# Designing a nanobody against a bacterial pyridoxamine 5'-phosphate oxidase domain protein

The target is a bacterial protein containing a pyridoxamine 5'-phosphate oxidase N-terminal domain. The binding site includes a helix near its N-terminus and the neighboring strands and loops. The binder is a 117-residue nanobody.

Target sequence: MKLSESILHVLLSAQAKALATTGPAGLNVVPVSTVRIIEDEVYLVDCFFNKTRQNLQAENEVALTFWSGLIGYQLKAETEYLSFGGAFEKISKWAQQHYPERKVHGVIKLKPVEIFDISVPRL

Starting nanobody sequence: QVQLQESGGGLVQAGGSLRLSCKASGITVSSYNMTWYRQAPGKERELVALITIDGQEYTVDSVKGRFTISRDNVQNTVYLEMNNLKPEDTAVYYCNALDSRTGQSYWGQGTQVTVSS

Predicted structure:
């Protein structure tokens, strides 16, 4: 499926994001910050993952929640963990320019499967 | 007190170009997610382009390849460069600054862009 422009806007602009994974390291949830768009595909960036990286390399089903104020979504996605190739190289170069102290271990291509609106109604 | 002031709108022939500016005071544009919206008569306000704190740019499909958002941190200004303008681009263009931590946003008063055929 393709994310609507309004949902993608929240995904790109929200500071609060959390990624849930399962796999060899068990159920795990971590904050994520960086989202990159390469050729209309959405990527997360692995600079600091540990248990999450172990899970992502073994299992491809994730849930990502992201919100800004009272507007929020949960995205169910399939992932591809990449530590080589064009998208990995482009994102690694970008990260070296913007966060030179960080090492990019991999990038996570997201394939959206299902989206839920979890926004809190304003009264 | 936060203020966003848009400028650079006007009347232009189809195929022409304009550069919109959004000058900010009371905030630093590099610390906010900055967005251009537009609203044509009788239509809902719609997203045009955004630039995040991290410098990720995004433009909607209807203007992709024609419009470019950019940020000048020295001038504390966000720009929308509009090329190959079409009559359907006619609208009031608004600048928005969003603090993604709190959901607080600020709006400018808008600048009119009119594209004649």
């Amino acid at each position: 499926m393709k994310l609507s422009e309004s949902i993608l806007h929240v995904l790109l602009s929200a500071q609060a994001k959390a990624l849930a994974t399962t796999g060899p390291a068990g159920l795990n949830v971590v904050p994520v910050s960086t989202v990159r768009i390469i050729e209309d595909e959405v990527y997360l960036v692995d600079c600091f993952f540990n248990k999450t990286r172990q899970n992502l390399q073994a299992e491809n089903e994730v849930a990502l929640t992201f919100w800004s104020g009272l507007i929020g979504y949960q995205l169910k996605a399939e992932t591809e963990y990449l530590s080589f190739g064009g998208a990995f190289e482009k994102i690694s170069k970008w990260a070296q320019q913007h966060y030179p102290e960080r090492k990019v271990h991999g990038v996570i291509k997201l394939k959206p499967v299902e989206i839920f609106d979890i926004s809190v109604p304003r009264l | 007190q936060v203020q966003l002031q848009e400028s650079g709108g006007g009347l232009v022939q189809a195929g022409g170009s304009l550069r919109l500016s959004c000058k900010a005071s009371g905030i630093t544009v590099s610390s906010y997610n900055m967005t251009w919206y537009r609203q044509a008569p009788g239509k809902e306000r719609e997203l045009v382009a955004l630039i995040t704190i991290d410098g990720q740019e995004y433009t909607v499909d209807s203007v992709k390849g024609r419009f470019t958002i950019s940020r000048d941190n020295v001038q504390n200004t966000v720009y929308l460069e509009m090329n190959n303008l079409k009559p359907e681009d006619t609208a009031v263009y608004y600048c928005n600054a969003l603090d993604s931590r709190t959901g607080q946003s600020y709006w400018g008063q808008g600048t009119q862009v009119t594209v004649s055929s």

All structures and outcomes here come from a structural model and are plausible predictions, untested by experiment. Numbering runs sequentially along each chain and follows no antibody scheme. Edits always refer to the binder, and each mutant is built on and compared with the running best, which is at first the starting design.

## The binder's loops along the N-terminal helix

The first mutant, D54S/Y58R, changes two CDR2 residues. D54 hydrogen-bonds to the target's Y99, and Y58 lies against the target's helix at L8 and L12. Predicted binding is far weaker, and the model finds no reliable placement for the nanobody. A charge beside two leucines is a plausible cause, but the shortened side chain at 54 could also be responsible.

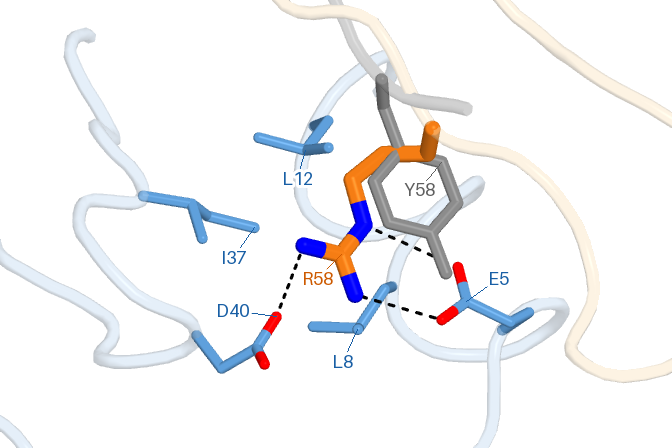
Y58R near target residues E5, L8, L12, I37 and D40, with the old side chain gray, the new one orange and the target's residues blue, as in all close-ups. Here and below, any dashes link polar atoms that lie close in one sampled model; the text goes by what most predictions agree on, which may be fewer bonds.

N33L alters CDR1, where the asparagine touches the target's S13 and hydrogen-bonds to its backbone. The edit is expected to hurt badly, leaving no convincing complex. Leucine is similar in size but has no polar group, so it may cover the backbone without satisfying it.

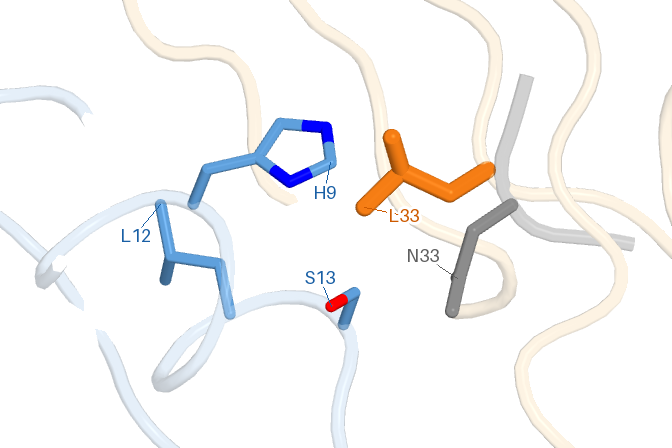
N33L with target residues H9, L12 and S13.

In L50M/S100T, the binder's L50 rests on the target's H9, while its S100, in CDR3, meets the target's A14 and Q15. The pair is predicted to be strongly deleterious, and the binding mode becomes uncertain. Both edits are chemically mild, and their effects cannot be separated.

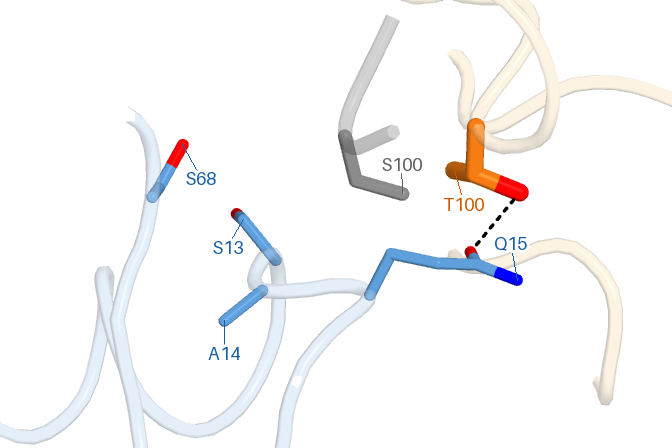
S100T with target residues S13, A14, Q15 and S68.

## CDR2 and the target's strand and helices

G55D adds a side chain at a CDR2 position that has no steady contact with the target. Predicted binding is stronger, and this mutant becomes the running best. D55 hydrogen-bonds to the target's H98, and the backbone of the binder's D54 gains a bond to the target's R36. The carboxylate probably helps by reaching a polar partner that glycine cannot.

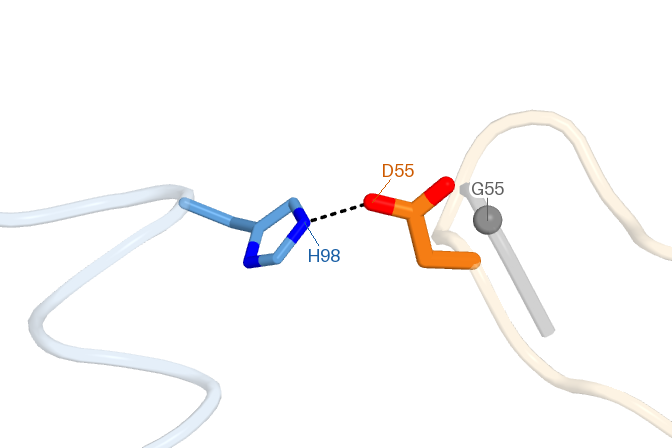
G55D with target residue H98.

I53V trims a nearby residue that also lacks a steady target contact. The edit is predicted to be neutral and is not kept. Valine stays clear of the target too, which likely explains the result, although the binder's D54 now lies against the target's Y99.

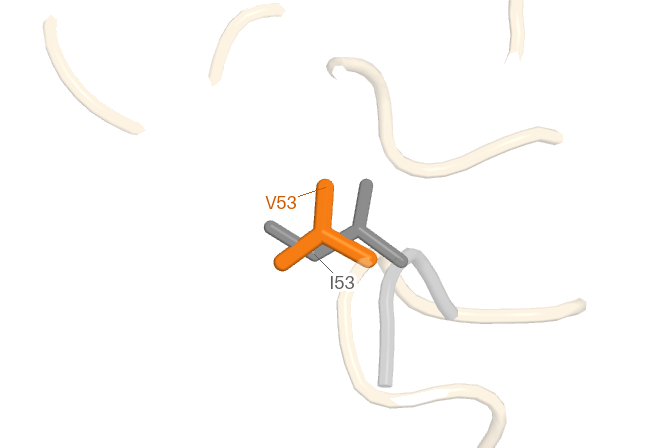
I53V, with no target residue close enough to be drawn.

Y58I puts an aliphatic side chain in place of the ring that covers the target's L8 and L12. This mutant is expected to be a much weaker binder, and it has no trustworthy pose. Hydrophobicity alone is evidently insufficient here, perhaps because isoleucine branches close to the backbone and fits the surface poorly.

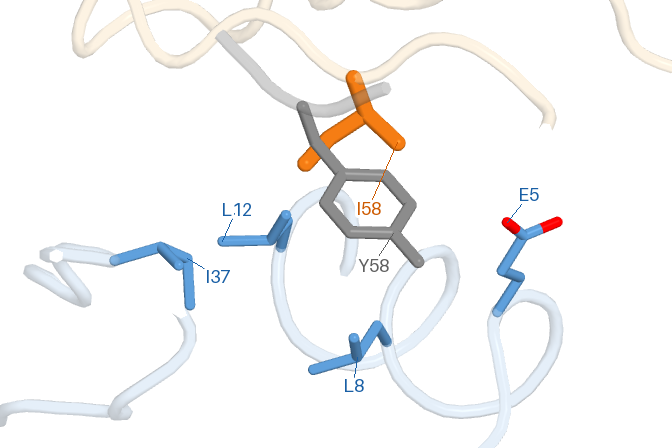
Y58I with target residues E5, L8, L12 and I37.

Q56Y replaces a glutamine that lies along the target's R36 and I37, hydrogen-bonding to R36 and to the backbone of I37. Predicted binding is weaker. Tyrosine keeps the bond to I37 and touches the target's L12 and R36, but loses the bond to R36. The binder's T52 leaves the target's L12, and its D54 loses bonds to the target's R36 and Y99. The ring seems to displace CDR2, at a cost that new contacts with the target's H9 do not repay.

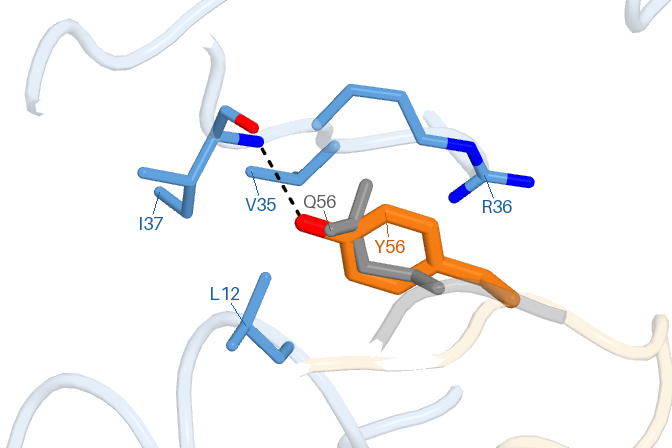
Q56Y with target residues L12, V35, R36 and I37.

Y58L/L98K changes the tyrosine over the target's L8 and L12 together with a CDR3 leucine that only grazes the target's S13. The combination is predicted to be beneficial, and both edits are carried forward. L58 fits against the target's L8, H9 and L12, while K98 hydrogen-bonds to the target's S68. The binder's T35 gains a bond to the target's H9, and its Q56 reaches the target's L12. Its D54 trades a hydrogen bond with the target's Y99 for packing. Better helix packing, the new polar contacts or both could account for the gain.

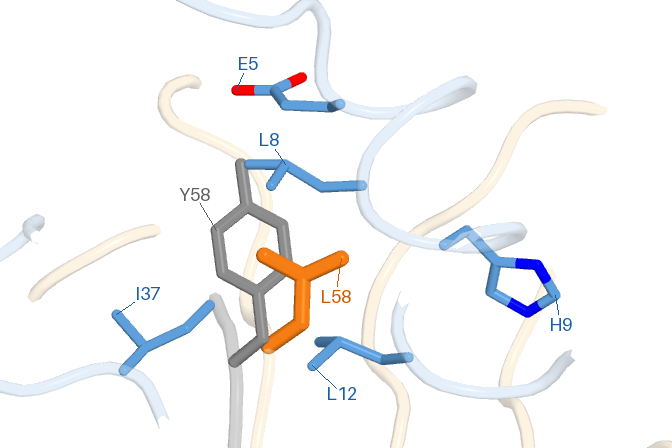
Y58L with target residues E5, L8, H9, L12 and I37.

D54N/S100R removes a negative charge and adds a positive one. D54 sits against the target's W94 and Y99, with its own backbone bonded to the target's R36 and W94, and S100 now only brushes the target's Q15. The pair is expected to hurt considerably. N54 keeps the backbone bonds and hydrogen-bonds to Y99, and R100 rests on Q15, but the binder's T35 and L47 lose contacts with the target's H9 and E5, respectively. Losing an acid near the target's R36 may matter, although the added arginine cannot be excluded.

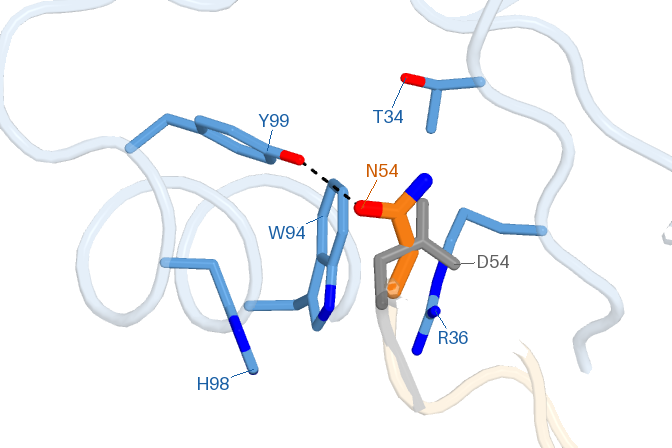
D54N with target residues T34, R36, W94, H98 and Y99.

D54F changes the same aspartate alone, bringing an aromatic ring to the target's W94 and Y99. Predicted binding is much weaker. Yet F54 keeps the backbone bonds and contacts both aromatic residues as well as the target's S33. The result suggests that extra packing cannot substitute for the carboxylate.

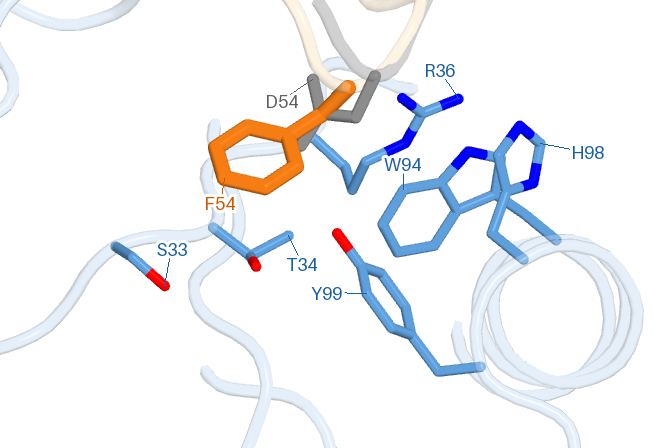
D54F with target residues S33, T34, R36, W94, H98 and Y99.

L58I swaps the leucine on the target's L8, H9 and L12 for its isomer. The edit is predicted to be highly deleterious, with no dependable pose. Tyrosine and leucine both branch farther from the backbone than isoleucine, so this second result with isoleucine supports a requirement for shape.

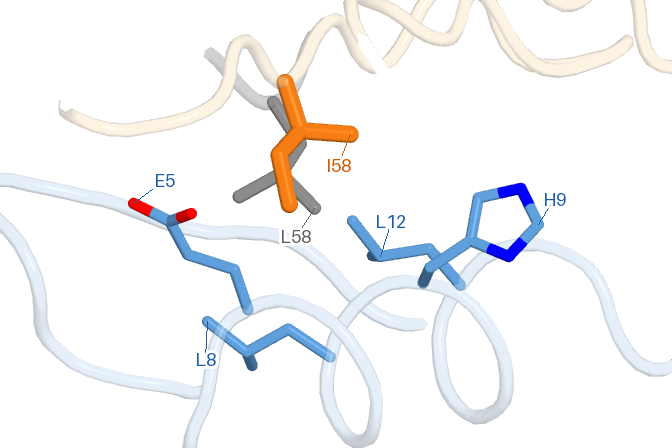
L58I with target residues E5, L8, H9 and L12.

D54I places an aliphatic group where the aspartate meets the target's W94 and Y99. The mutant is expected to be a far weaker binder. I54 keeps its packing and backbone bond with W94, but loses Y99 and the backbone bond to the target's R36. As with phenylalanine, a nonpolar side chain appears unsuited to this spot.

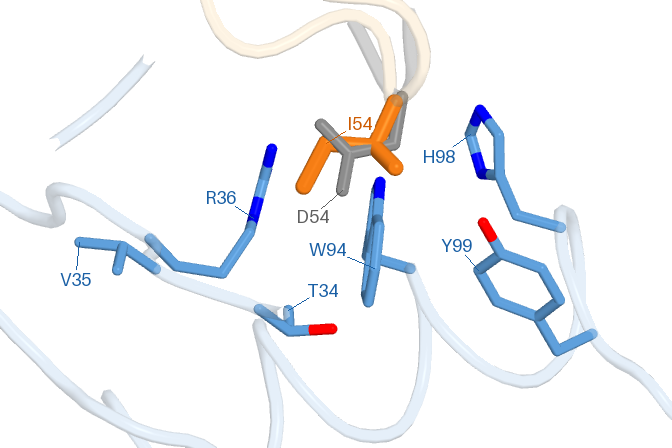
D54I with target residues T34, V35, R36, W94, H98 and Y99.

D54H/Q56D moves the acid two positions along CDR2. It replaces both the aspartate beside the target's W94 and Y99 and the glutamine that spans the target's L12, R36 and I37. Predicted binding is far weaker, and the model cannot place the binder with confidence. The charge may be needed at 54 itself, or D56 may be unable to reproduce glutamine's bond to the I37 backbone.

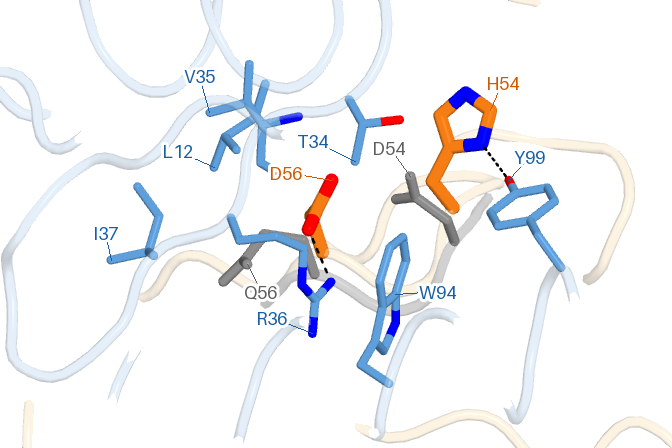
D54H/Q56D with target residues L12, T34, V35, R36, I37, W94 and Y99.

D54E/S100A lengthens the acid next to the target's W94 and Y99 and removes the hydroxyl from a serine that skims the target's Q15. These edits are expected to help, and both enter the running best. E54 preserves the earlier contacts, adds packing on the target's T34, and hydrogen-bonds to both T34 and Y99. A100 remains at the margin. The glutamate's longer reach is the likelier explanation, though neither edit is tested alone.

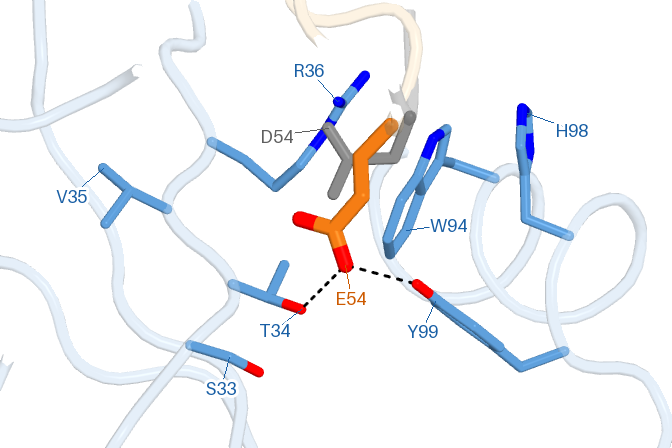
D54E with target residues S33, T34, V35, R36, W94, H98 and Y99.

## CDR1 and CDR2 on either side of the site

N33R/E54K introduces two positive charges. N33 bonds to the backbone of the target's S13, and E54 to the target's T34 and Y99. The pair is predicted to be severely deleterious, and no credible complex emerges. Reversing the charge near the target's R36 is probably unfavorable, and arginine may also be too long for position 33.

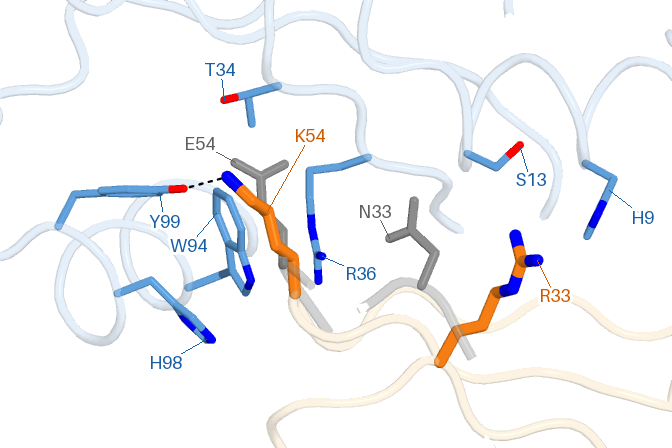
N33R/E54K with target residues H9, S13, T34, R36, W94, H98 and Y99.

N33H puts an imidazole in place of the amide that bonds to the backbone of the target's S13. The mutant is expected to be a stronger binder and takes over as the running best. H33 lies against S13 without that bond, which the binder's K98 now supplies. The binder's Q56, D61 and R101 each lose a contact, with the target's R36, E5 and Q15 respectively. These changes do not clearly explain the gain, but a flat, polar ring may suit the surface in a way that leucine does not.

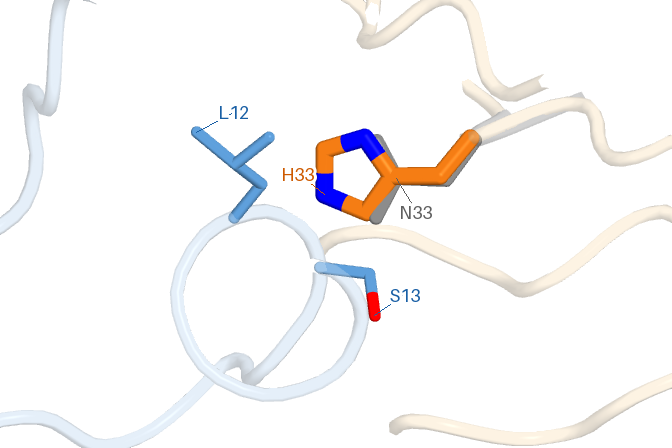
N33H with target residues L12 and S13.

H33L/E54F makes two polar positions hydrophobic: the histidine on the target's S13 and the glutamate bonded to the target's T34 and Y99. Predicted binding is much weaker, with no well-defined pose. Leucine at 33 and phenylalanine at 54 each fare poorly alone in earlier backgrounds, so both probably contribute.

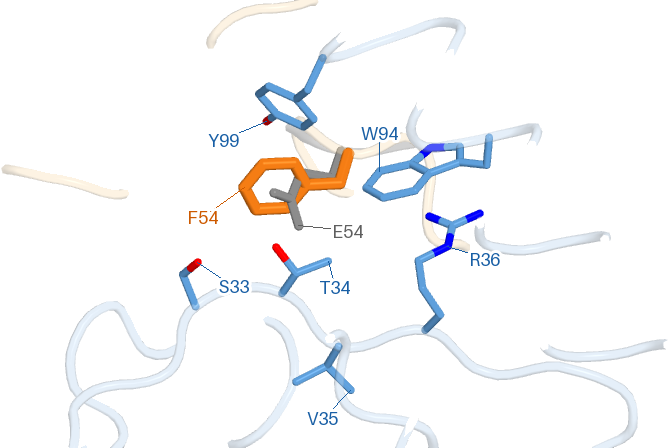
E54F with target residues S33, T34, V35, R36, W94 and Y99.

D55N/Q56F neutralizes the aspartate bonded to the target's H98 and replaces the glutamine bonded to the backbone of the target's I37. The edits are expected to hurt greatly, and the nanobody's placement is again unreliable. Phenylalanine cannot make a side-chain hydrogen bond and may crowd the loop as tyrosine seems to, but the lost charge at 55 could matter too.

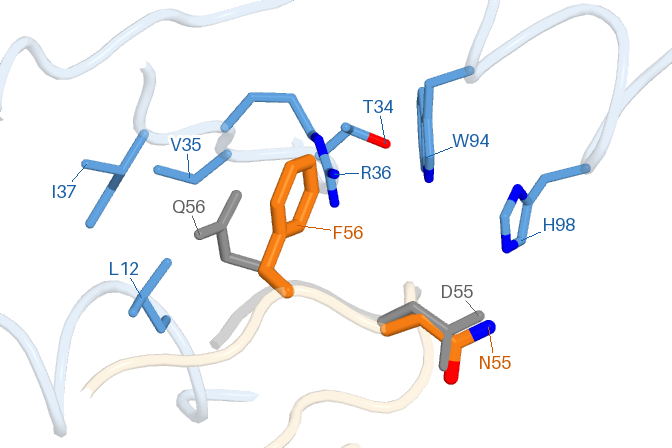
D55N/Q56F laid onto the earlier design's pose, with target residues L12, T34, V35, R36, I37, W94 and H98.

## CDR3 at the edge of the site

K98T/T102Y shortens the lysine that bonds to the target's S68 and S13 backbone, and enlarges a threonine that only just reaches the target's Q15. The mutant is expected to be a weaker binder and is set aside. T98 has no steady target contact, and Y102 stays peripheral. The binder's H33 takes over the bond to S13 and its Q56 regains one to the target's R36, but its T35 loses the bond to the target's H9. Loss of the lysine's reach is the most likely cause, although the edits are not separated.

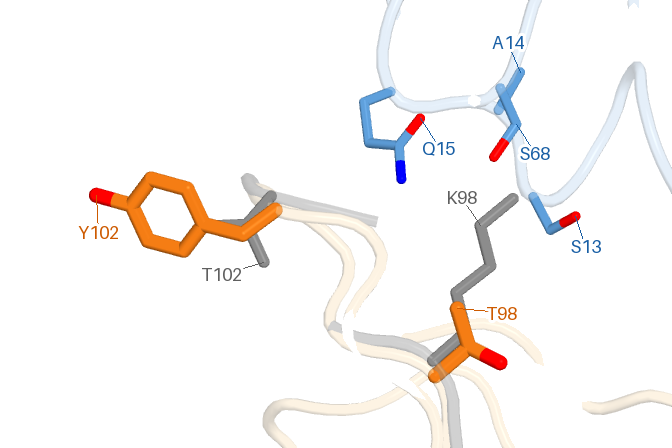
K98T/T102Y with target residues S13, A14, Q15 and S68.

## The complete interface

The best design overall is the one reached with N33H, and it differs from the start by N33H/D54E/G55D/Y58L/L98K/S100A. Its predicted binding is far stronger than that of the starting nanobody, and its interface is modelled with confidence.

Final nanobody sequence: QVQLQESGGGLVQAGGSLRLSCKASGITVSSYHMTWYRQAPGKERELVALITIEDQELTVDSVKGRFTISRDNVQNTVYLEMNNLKPEDTAVYYCNAKDARTGQSYWGQGTQVTVSS

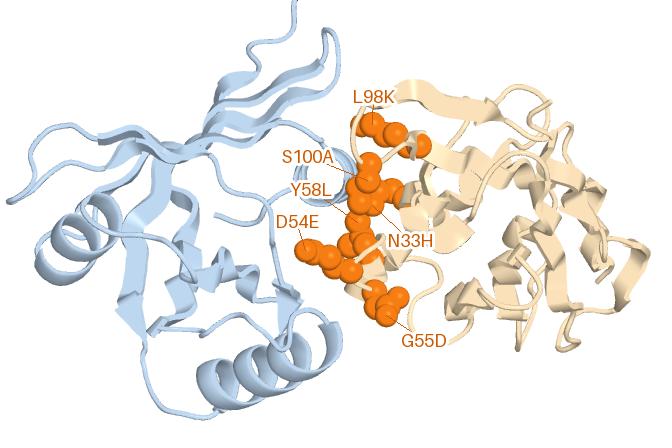
The whole final complex, with the target pale blue, the binder pale orange and the side chains that differ from the start as orange spheres.

## What the target wants from a binder

Along the target's N-terminal helix, the predictions favor well-fitted packing. The binder's L47, L50, T52 and L58 together cover the target's E5, L8, H9 and L12, and its T35 hydrogen-bonds to H9. Position 58 accepts leucine or tyrosine but not isoleucine. The binder's framework residues D61 and K64 form salt bridges with the target's K2 and D40 throughout the comparison of start and finish, though neither is tested by an edit.

In the middle of CDR2, the predictions favor two acids followed by a slender polar residue. Glutamate at 54 reaches the target's T34 and Y99, aspartate at 55 pairs with the target's H98, and glutamine at 56 bonds to the backbone of the target's I37. Near the target's S13, they favor histidine at binder position 33 and a long hydrogen-bond donor such as lysine at 98, which also reaches the target's S68.

The choices to avoid are leucine at 33, isoleucine at 58, an aromatic ring at 56 and loss of the acid at 54. Even beside the target's W94 and Y99, the predictions favor a carboxylate over a hydrophobic side chain.